# A Minibinder at the Tyrosine Site of a Bacterial Acetyltransferase

A tyrosine on one helix of this bacterial acetyltransferase marks the binding site, flanked by a lysine and by hydrophobic side chains from nearby strands. All structures and binding effects described here are computed, not measured.

Target: MKNQNLVIRALDLATDVDKLSDIWLDASLAAHPFIGELRLLEQRQLIEEKYLPNSETWVACIGREPVGFISLIDTFIGGIFVAPDHQEEGIGRRLISYAFDLKGELSLEVYTLNYRAVQFYTTLGFQEVSRRATDDEGLPFENALLRLKS

Starting 65-residue minibinder: SDEEEDAEIAALLKKLDFPQLIFLIKKVEKMGPKAMPAKFKARVLKLLRAQAQKLAKQQFGARRQ

Predicted starting complex, target first:
């Protein structure tokens, strides 16, 4: 198991925002290569200006370099991202463990056809609470609410 | 009815951006029962949190990348 000098700390709004939005963009492009880059760049501005400053965000660093983050709304995971060059190194699990230790429980929603994500969360002990046939926009993409509790 | 009231509140919340929703969640959480009856407070927080979570999911995309 790769276990680097990984440190998890609170987001520093003065210095981290550009790097974290880079991590989000790079991870999103790597995971969804057919999503238009222009659409992601438009969303980047909202993430930098609205979401990161107003969410509870914890940053995983190797050395002083941010390599991943998890953003929370109380116990709900709004997003979790790891730089593509550092994926498959257990950073996502470390971020979730850190957040769980802080909150005592976590929840998130996942599209059920995203089998890799579903497997990742269920392996970590998340359990399905409920499921919907349509997403928030009414499209027929089944999604599930998953919860990790003590 | 509570269902009609919840629908009206939800419609108003759709007009708010993420910072406004987080501000209201924190403000409502601090309200005592004289300012807001406990059952109504619970319903409002549920609606506020649902909308804030919806915006976060929409903006961040996948539930794990």
């Amino acid at each position: 198991m790769k276990n680097q000098n990984l440190v998890i700390r609170a987001l520093d709004l003065a210095t981290d925002v550009d790097k974290l939005s880079d991590i989000w963009l790079d991870a999103s492009l790597a995971a969804h290569p057919f999503i238009g880059e222009l659409r992601l760049l438009e969303q980047r501005q909202l993430i930098e200006e609205k979401y990161l400053p107003n969410s509870e965000t914890w940053v995983a660093c190797i050395g002083r370099e941010p390599v991943g983050f998890i953003s929370l709304i109380d116990t709900f995971i709004g997003g979790i991202f790891v730089a593509p060059d550092h994926q498959e190194e257990g950073i996502g699990r470390r971020l979730i463990s850190y957040a769980f230790d802080l909150k005592g429980e976590l929840s998130l929603e996942v599209y059920t056809l995203n089998y890799r994500a579903v497997q990742f969360y269920t392996t970590l002990g998340f359990q399905e609470v409920s499921r919907r046939a349509t997403d928030d926009e009414g499209l027929p993409f089944e999604n599930a609410l998953l919860r990790l509790k003590s | 009815s509570d269902e009609e009231e919840d629908a009206e509140i939800a419609a108003l919340l759709k007009k708010l951006d993420f910072p406004q929703l987080i501000f209201l969640i924190k403000k409502v959480e601090k309200m005592g029962p004289k300012a807001m009856p406990a059952k109504f407070k619970a319903r409002v927080l549920k609606l506020l949190r649902a909308q804030a979570q919806k915006l976060a999911k929409q903006q961040f995309g996948a539930r794990r990348q």

The binder's F18 lies against that tyrosine, Y51, while its third helix and tail extend across the target's strands. Every substitution is in the binder, and each trial is compared with the current lead, initially the starting design.

## The third helix and its anchors

Trial 1 combines Q53→M, K57→E and R64→F, and the predicted result is worse, with no reliable pose. Q53 and R64 originally touch the target's F76 and F120, respectively, while K57 forms salt bridges with its E109 and D136. Glutamate would plausibly repel those acids, although its effect is not isolated.

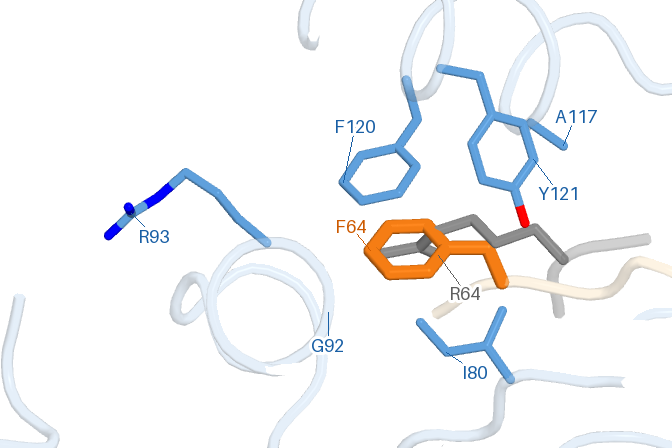
R64→F near target F120 and Y121, with the old side chain gray, the new one orange and target residues blue. Dashes in these pictures mark polar contacts in a single prediction; some don't hold up in repeat predictions, and the text doesn't count them.

In trial 2, the L12→E, Q53→E variant is predicted to bind about as well as the current lead, and is set aside. Position 12, in the first helix, makes no stable target contact, and glutamate at 53 rests on the target's F76 as glutamine does.

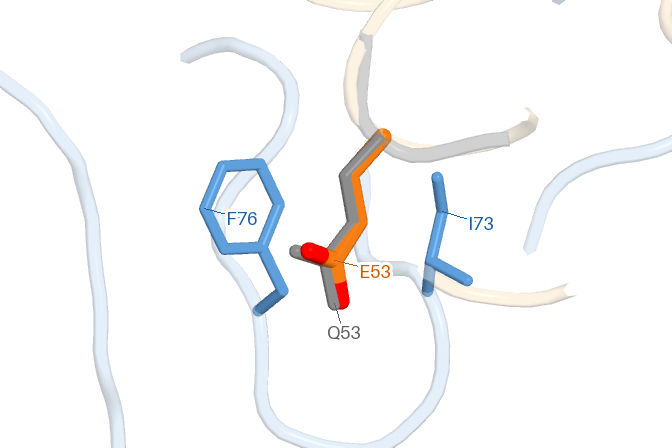
Q53→E beside target I73 and F76.

With F60→Y in trial 3, the binder is expected to bind less avidly. F60 nestles among the target's I47, S71, G78, G79 and F81, whereas the variant finds no dependable pose. This largely nonpolar pocket may lack room or a hydrogen-bond partner for the hydroxyl.

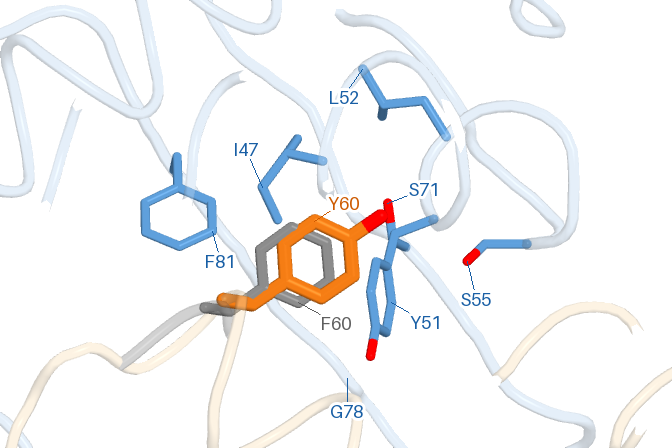
F60→Y among target I47, Y51, S71 and F81.

In trial 4, D17→F, L55→E, K57→E and F60→W together seem highly unfavorable to predicted binding, leaving the pose uncertain. They remove D17's salt bridge to the target's K50, put an acid beside its Y51, reverse the charge at 57 and enlarge the pocket residue. Any of these could contribute.

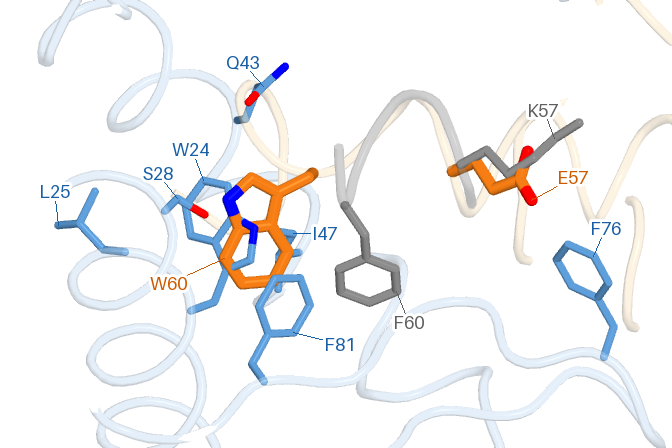
F60→W and K57→E, overlaid on the earlier pose, with target W24, I47, F76 and F81.

Relative to the current lead, F18→R and K57→L in trial 5 give a far poorer predicted binder, without a settled pose. F18, in the second helix, normally covers the target's Y51, N54 and I73. Arginine brings charge to that patch while leucine forfeits K57's salt bridges, so two anchors are probably disturbed at once.

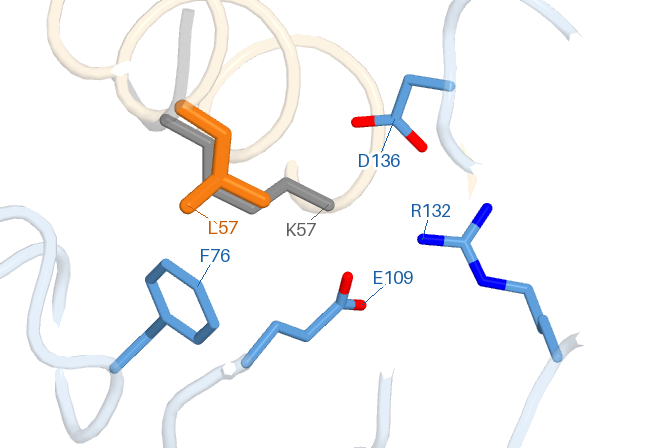
K57→L, overlaid on the earlier pose, near target F76, E109, R132 and D136.

## The tail and the second-helix face

Trial 6 joins E3→A, Q59→G and R63→E; the prediction is about unchanged, and none is kept. Position 3 lies outside the interface. Glycine gives up Q59's packing on the target's L46, I47 and Y51 but hydrogen-bonds to Q43 through its backbone. In the tail, residue 63 moves from the target's L108, E109 and V110 to Y111.

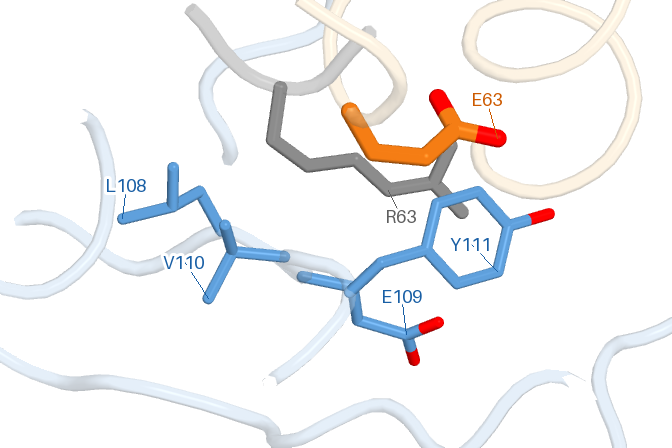
R63→E beside target L108, E109, V110 and Y111.

The E8→A, R63→E variant of trial 7 is a stronger predicted binder and becomes the current lead. E63 again meets the target's Y111, while position 8 has no lasting target contact. Alanine may stabilize the first helix, but the contacts do not explain why this combination gains when trial 6 does not.

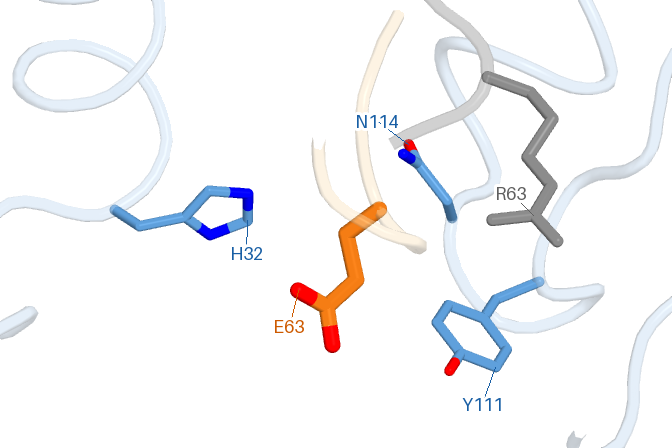
R63→E near target H32, Y111 and N114, with the old binder overlaid on the new pose.

With D17→Q in trial 8, the modelled binder holds the target less avidly. The salt bridge from this loop position to the target's K50 dwindles to a glancing contact. Glutamine is polar but neutral, suggesting that the charge itself matters.

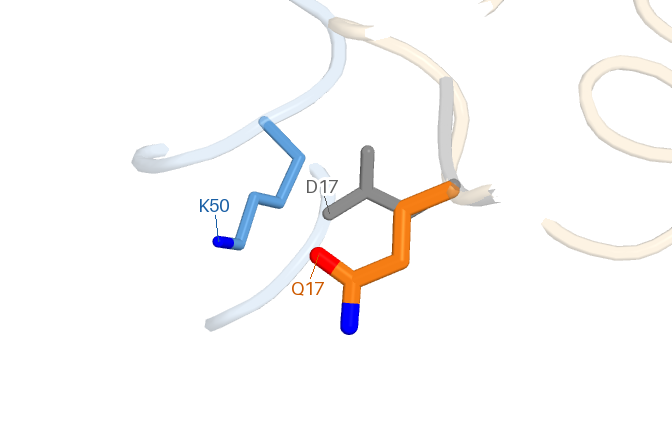
D17→Q beside target K50.

Trial 9 brings A56→G, F60→E, A62→S and E63→D, which appear very damaging to predicted binding; no clear pose emerges. In the current lead, A56 grazes the target's Y51, I73 and G78, and residues 62 and 63 contact its Y111. A carboxylate in F60's hydrophobic pocket is the likeliest cost, and glycine may also loosen the helix.

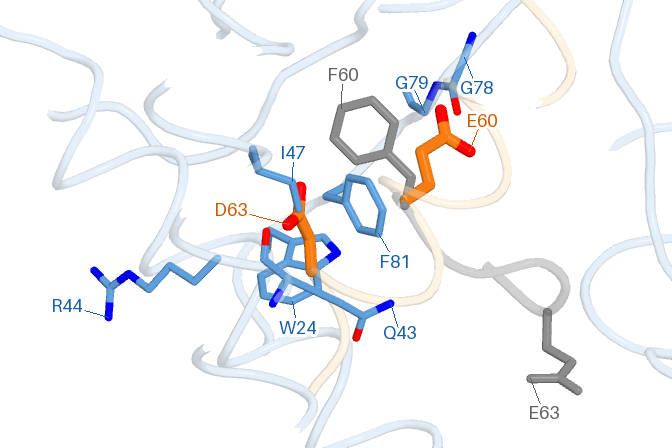
F60→E and E63→D, overlaid on the earlier pose, with target W24, I47 and F81.

Against the current lead, F18→H and A52→G in trial 10 make a much poorer predicted binder that cannot be reliably placed. Histidine is more polar than the phenylalanine covering the target's Y51 and I73. Glycine removes a methyl group that brushes I73 and may weaken the third helix. Their effects cannot be separated.

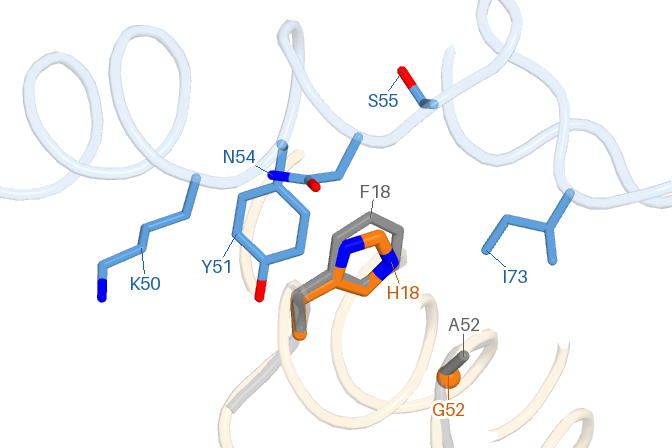
F18→H and A52→G, overlaid on the earlier pose, near target Y51, N54 and I73.

Trial 11 tests E29→S, R49→A, F60→S and A62→K, and the computed outcome is far worse, with the pose unresolved. Near the target's D74, an unfavorable like charge (E29) and a salt bridge (R49) both go, while lysine adds bulk beside its Y111. Serine would leave F60's pocket largely empty, a plausible main cause.

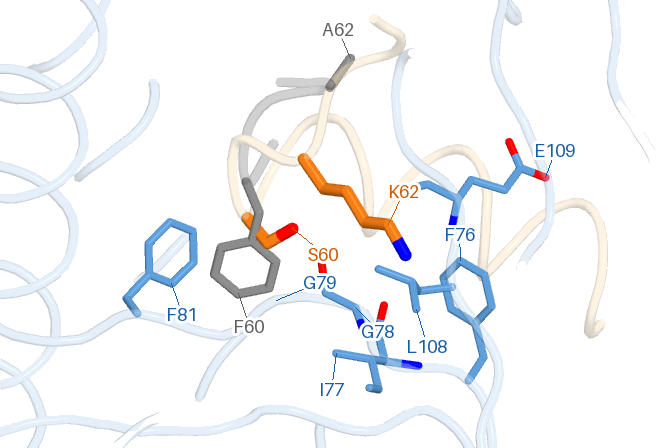
F60→S and A62→K, overlaid on the earlier pose, near target F76, F81 and E109.

## Around the target's Y51, D74 and Y111

The Q53→E variant of trial 12 is predicted to be roughly equivalent to the current lead and is not retained. Both side chains lie against the target's F76, so this contact seems to depend on their shared shape more than on charge.

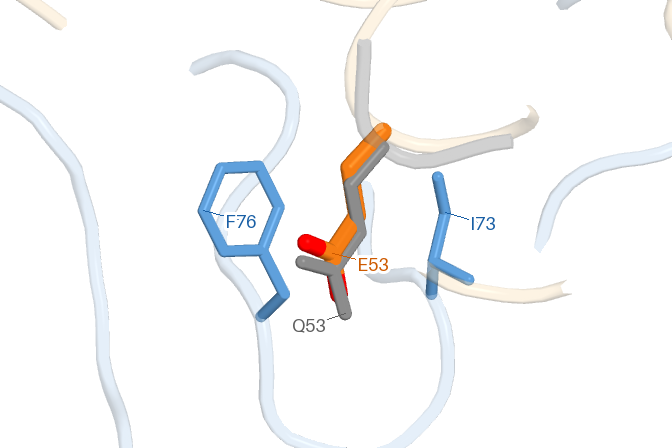
Q53→E next to target I73 and F76.

With L55→D, A56→V and Q65→H in trial 13, the binder is expected to bind much as before, and the current lead stands. D55 preserves hydrogen bonding and packing with the target's Y51, and V56 fits more closely against its Y51, I73 and G78. The terminal residue still only skims the surface. K57 loses its packing on the target's F76, perhaps offsetting any gain.

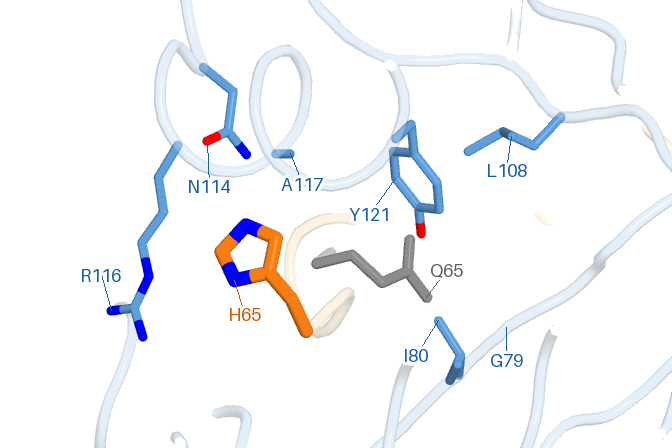
Q65→H near target I80, N114, A117 and Y121.

In trial 14, Q59→G alone appears favorable to predicted binding and is carried forward. Glutamine's packing on the target's L46 and Y51 gives way to a backbone hydrogen bond with Q43, although L55 also stops packing on Y51. Glycine may let the helix end approach more closely. Its neutral showing in trial 6, among other substitutions, suggests that context matters.

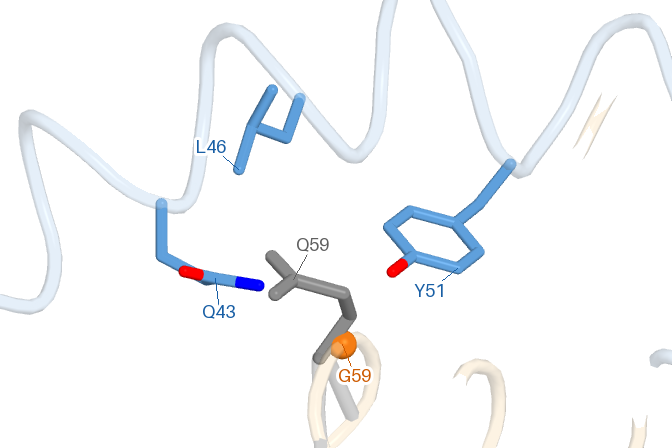
Q59→G beside target Q43, L46 and Y51.

Relative to the current lead, E29→K, K34→E, R49→L and Q53→E in trial 15 make a better predicted binder, and all are kept. K29 gains a salt bridge to the target's D74, and L49 packs against that residue, which R49 by now only grazes. E34 makes no stable contact, and E53 stays on the target's F76. The changes around D74 probably explain the gain, though neither is tested alone.

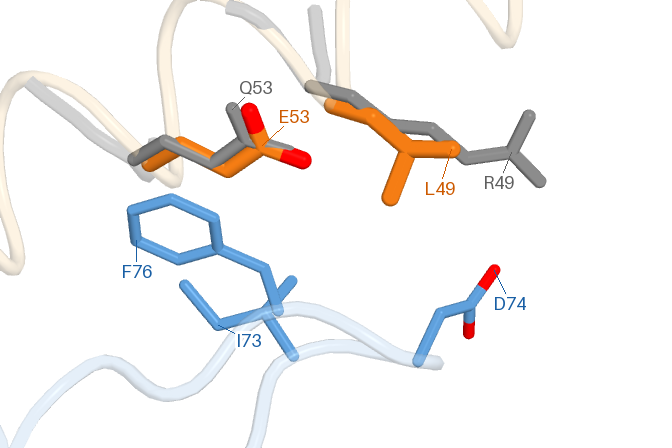
Q53→E and R49→L beside target I73, D74 and F76.

Trial 16 introduces L55→D alone; the prediction is about level, so it is not adopted. Aspartate hydrogen-bonds to and packs on the target's Y51, where leucine offers only a backbone bond. Elsewhere, R64 gains a backbone bond to the target's H32 but leaves Y111, and F60 loses contact with L52. These exchanges may cancel.

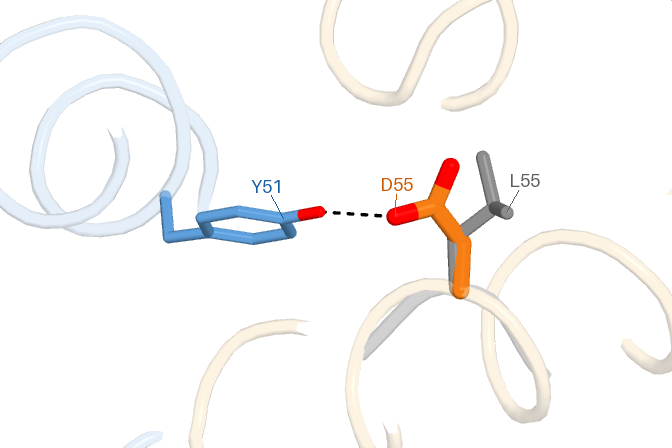
L55→D beside target Y51.

The K30→A, L55→D, E63→M variant of trial 17 is a stronger predicted binder and becomes the current lead. Position 30 stays clear of the target, and the shifts seen in trial 16 recur, with F18 also gaining the target's S55 and F60 losing its G79. E63, by now touching the target's I80 and hydrogen-bonded to Y121, yields to a methionine lying across E109, V110, Y111 and N143. Since L55→D alone is neutral, this flexible nonpolar side chain is the likeliest contributor, though K30→A may help.

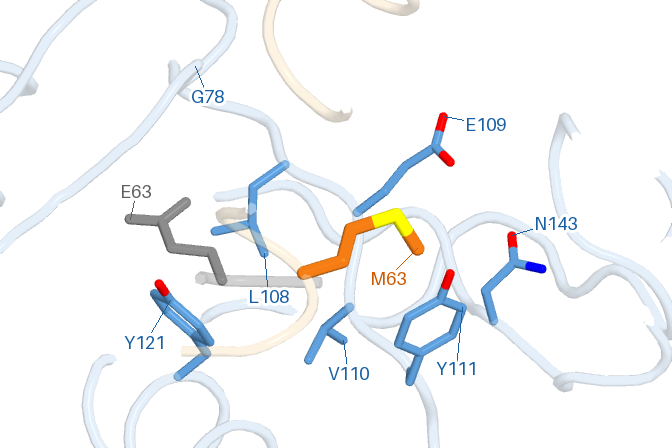
E63→M among target E109, V110, Y111, Y121 and N143.

## What the target asks of a binder

The best design comes from trial 17 and has a confidently modelled interface, with predicted binding far better than at the start.

Final sequence: SDEEEDAAIAALLKKLDFPQLIFLIKKVKAMGPEAMPAKFKARVLKLLLAQAEKDAKQGFGAMRQ

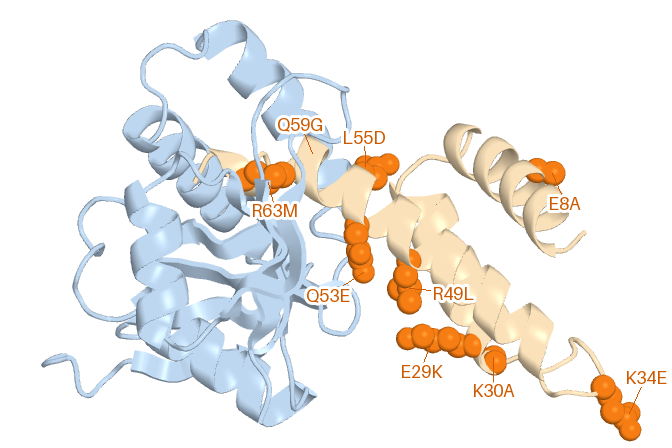
The final complex, with the target pale blue, the binder pale orange and side chains that differ from the start as orange spheres.

The predictions favor phenylalanine at binder position 60, against the target's I47, Y51, S71 and F81, and at 18, over its Y51 and I73. Around these anchors they favor complementary charges: the binder's D17 for the target's K50, K57 for E109 and D136, and K29 for D74. They also favor glycine at 59, near the target's Q43, and methionine at 63, along its E109 to Y111. Positions 53 and 55 tolerate an acid.

The changes to avoid, as modelled, are replacing F60, even with tyrosine, and neutralizing D17. Polar replacements for F18 and loss of the positive charge at 57 also look costly, but that evidence, like the support for K29 and M63, comes only from combined substitutions.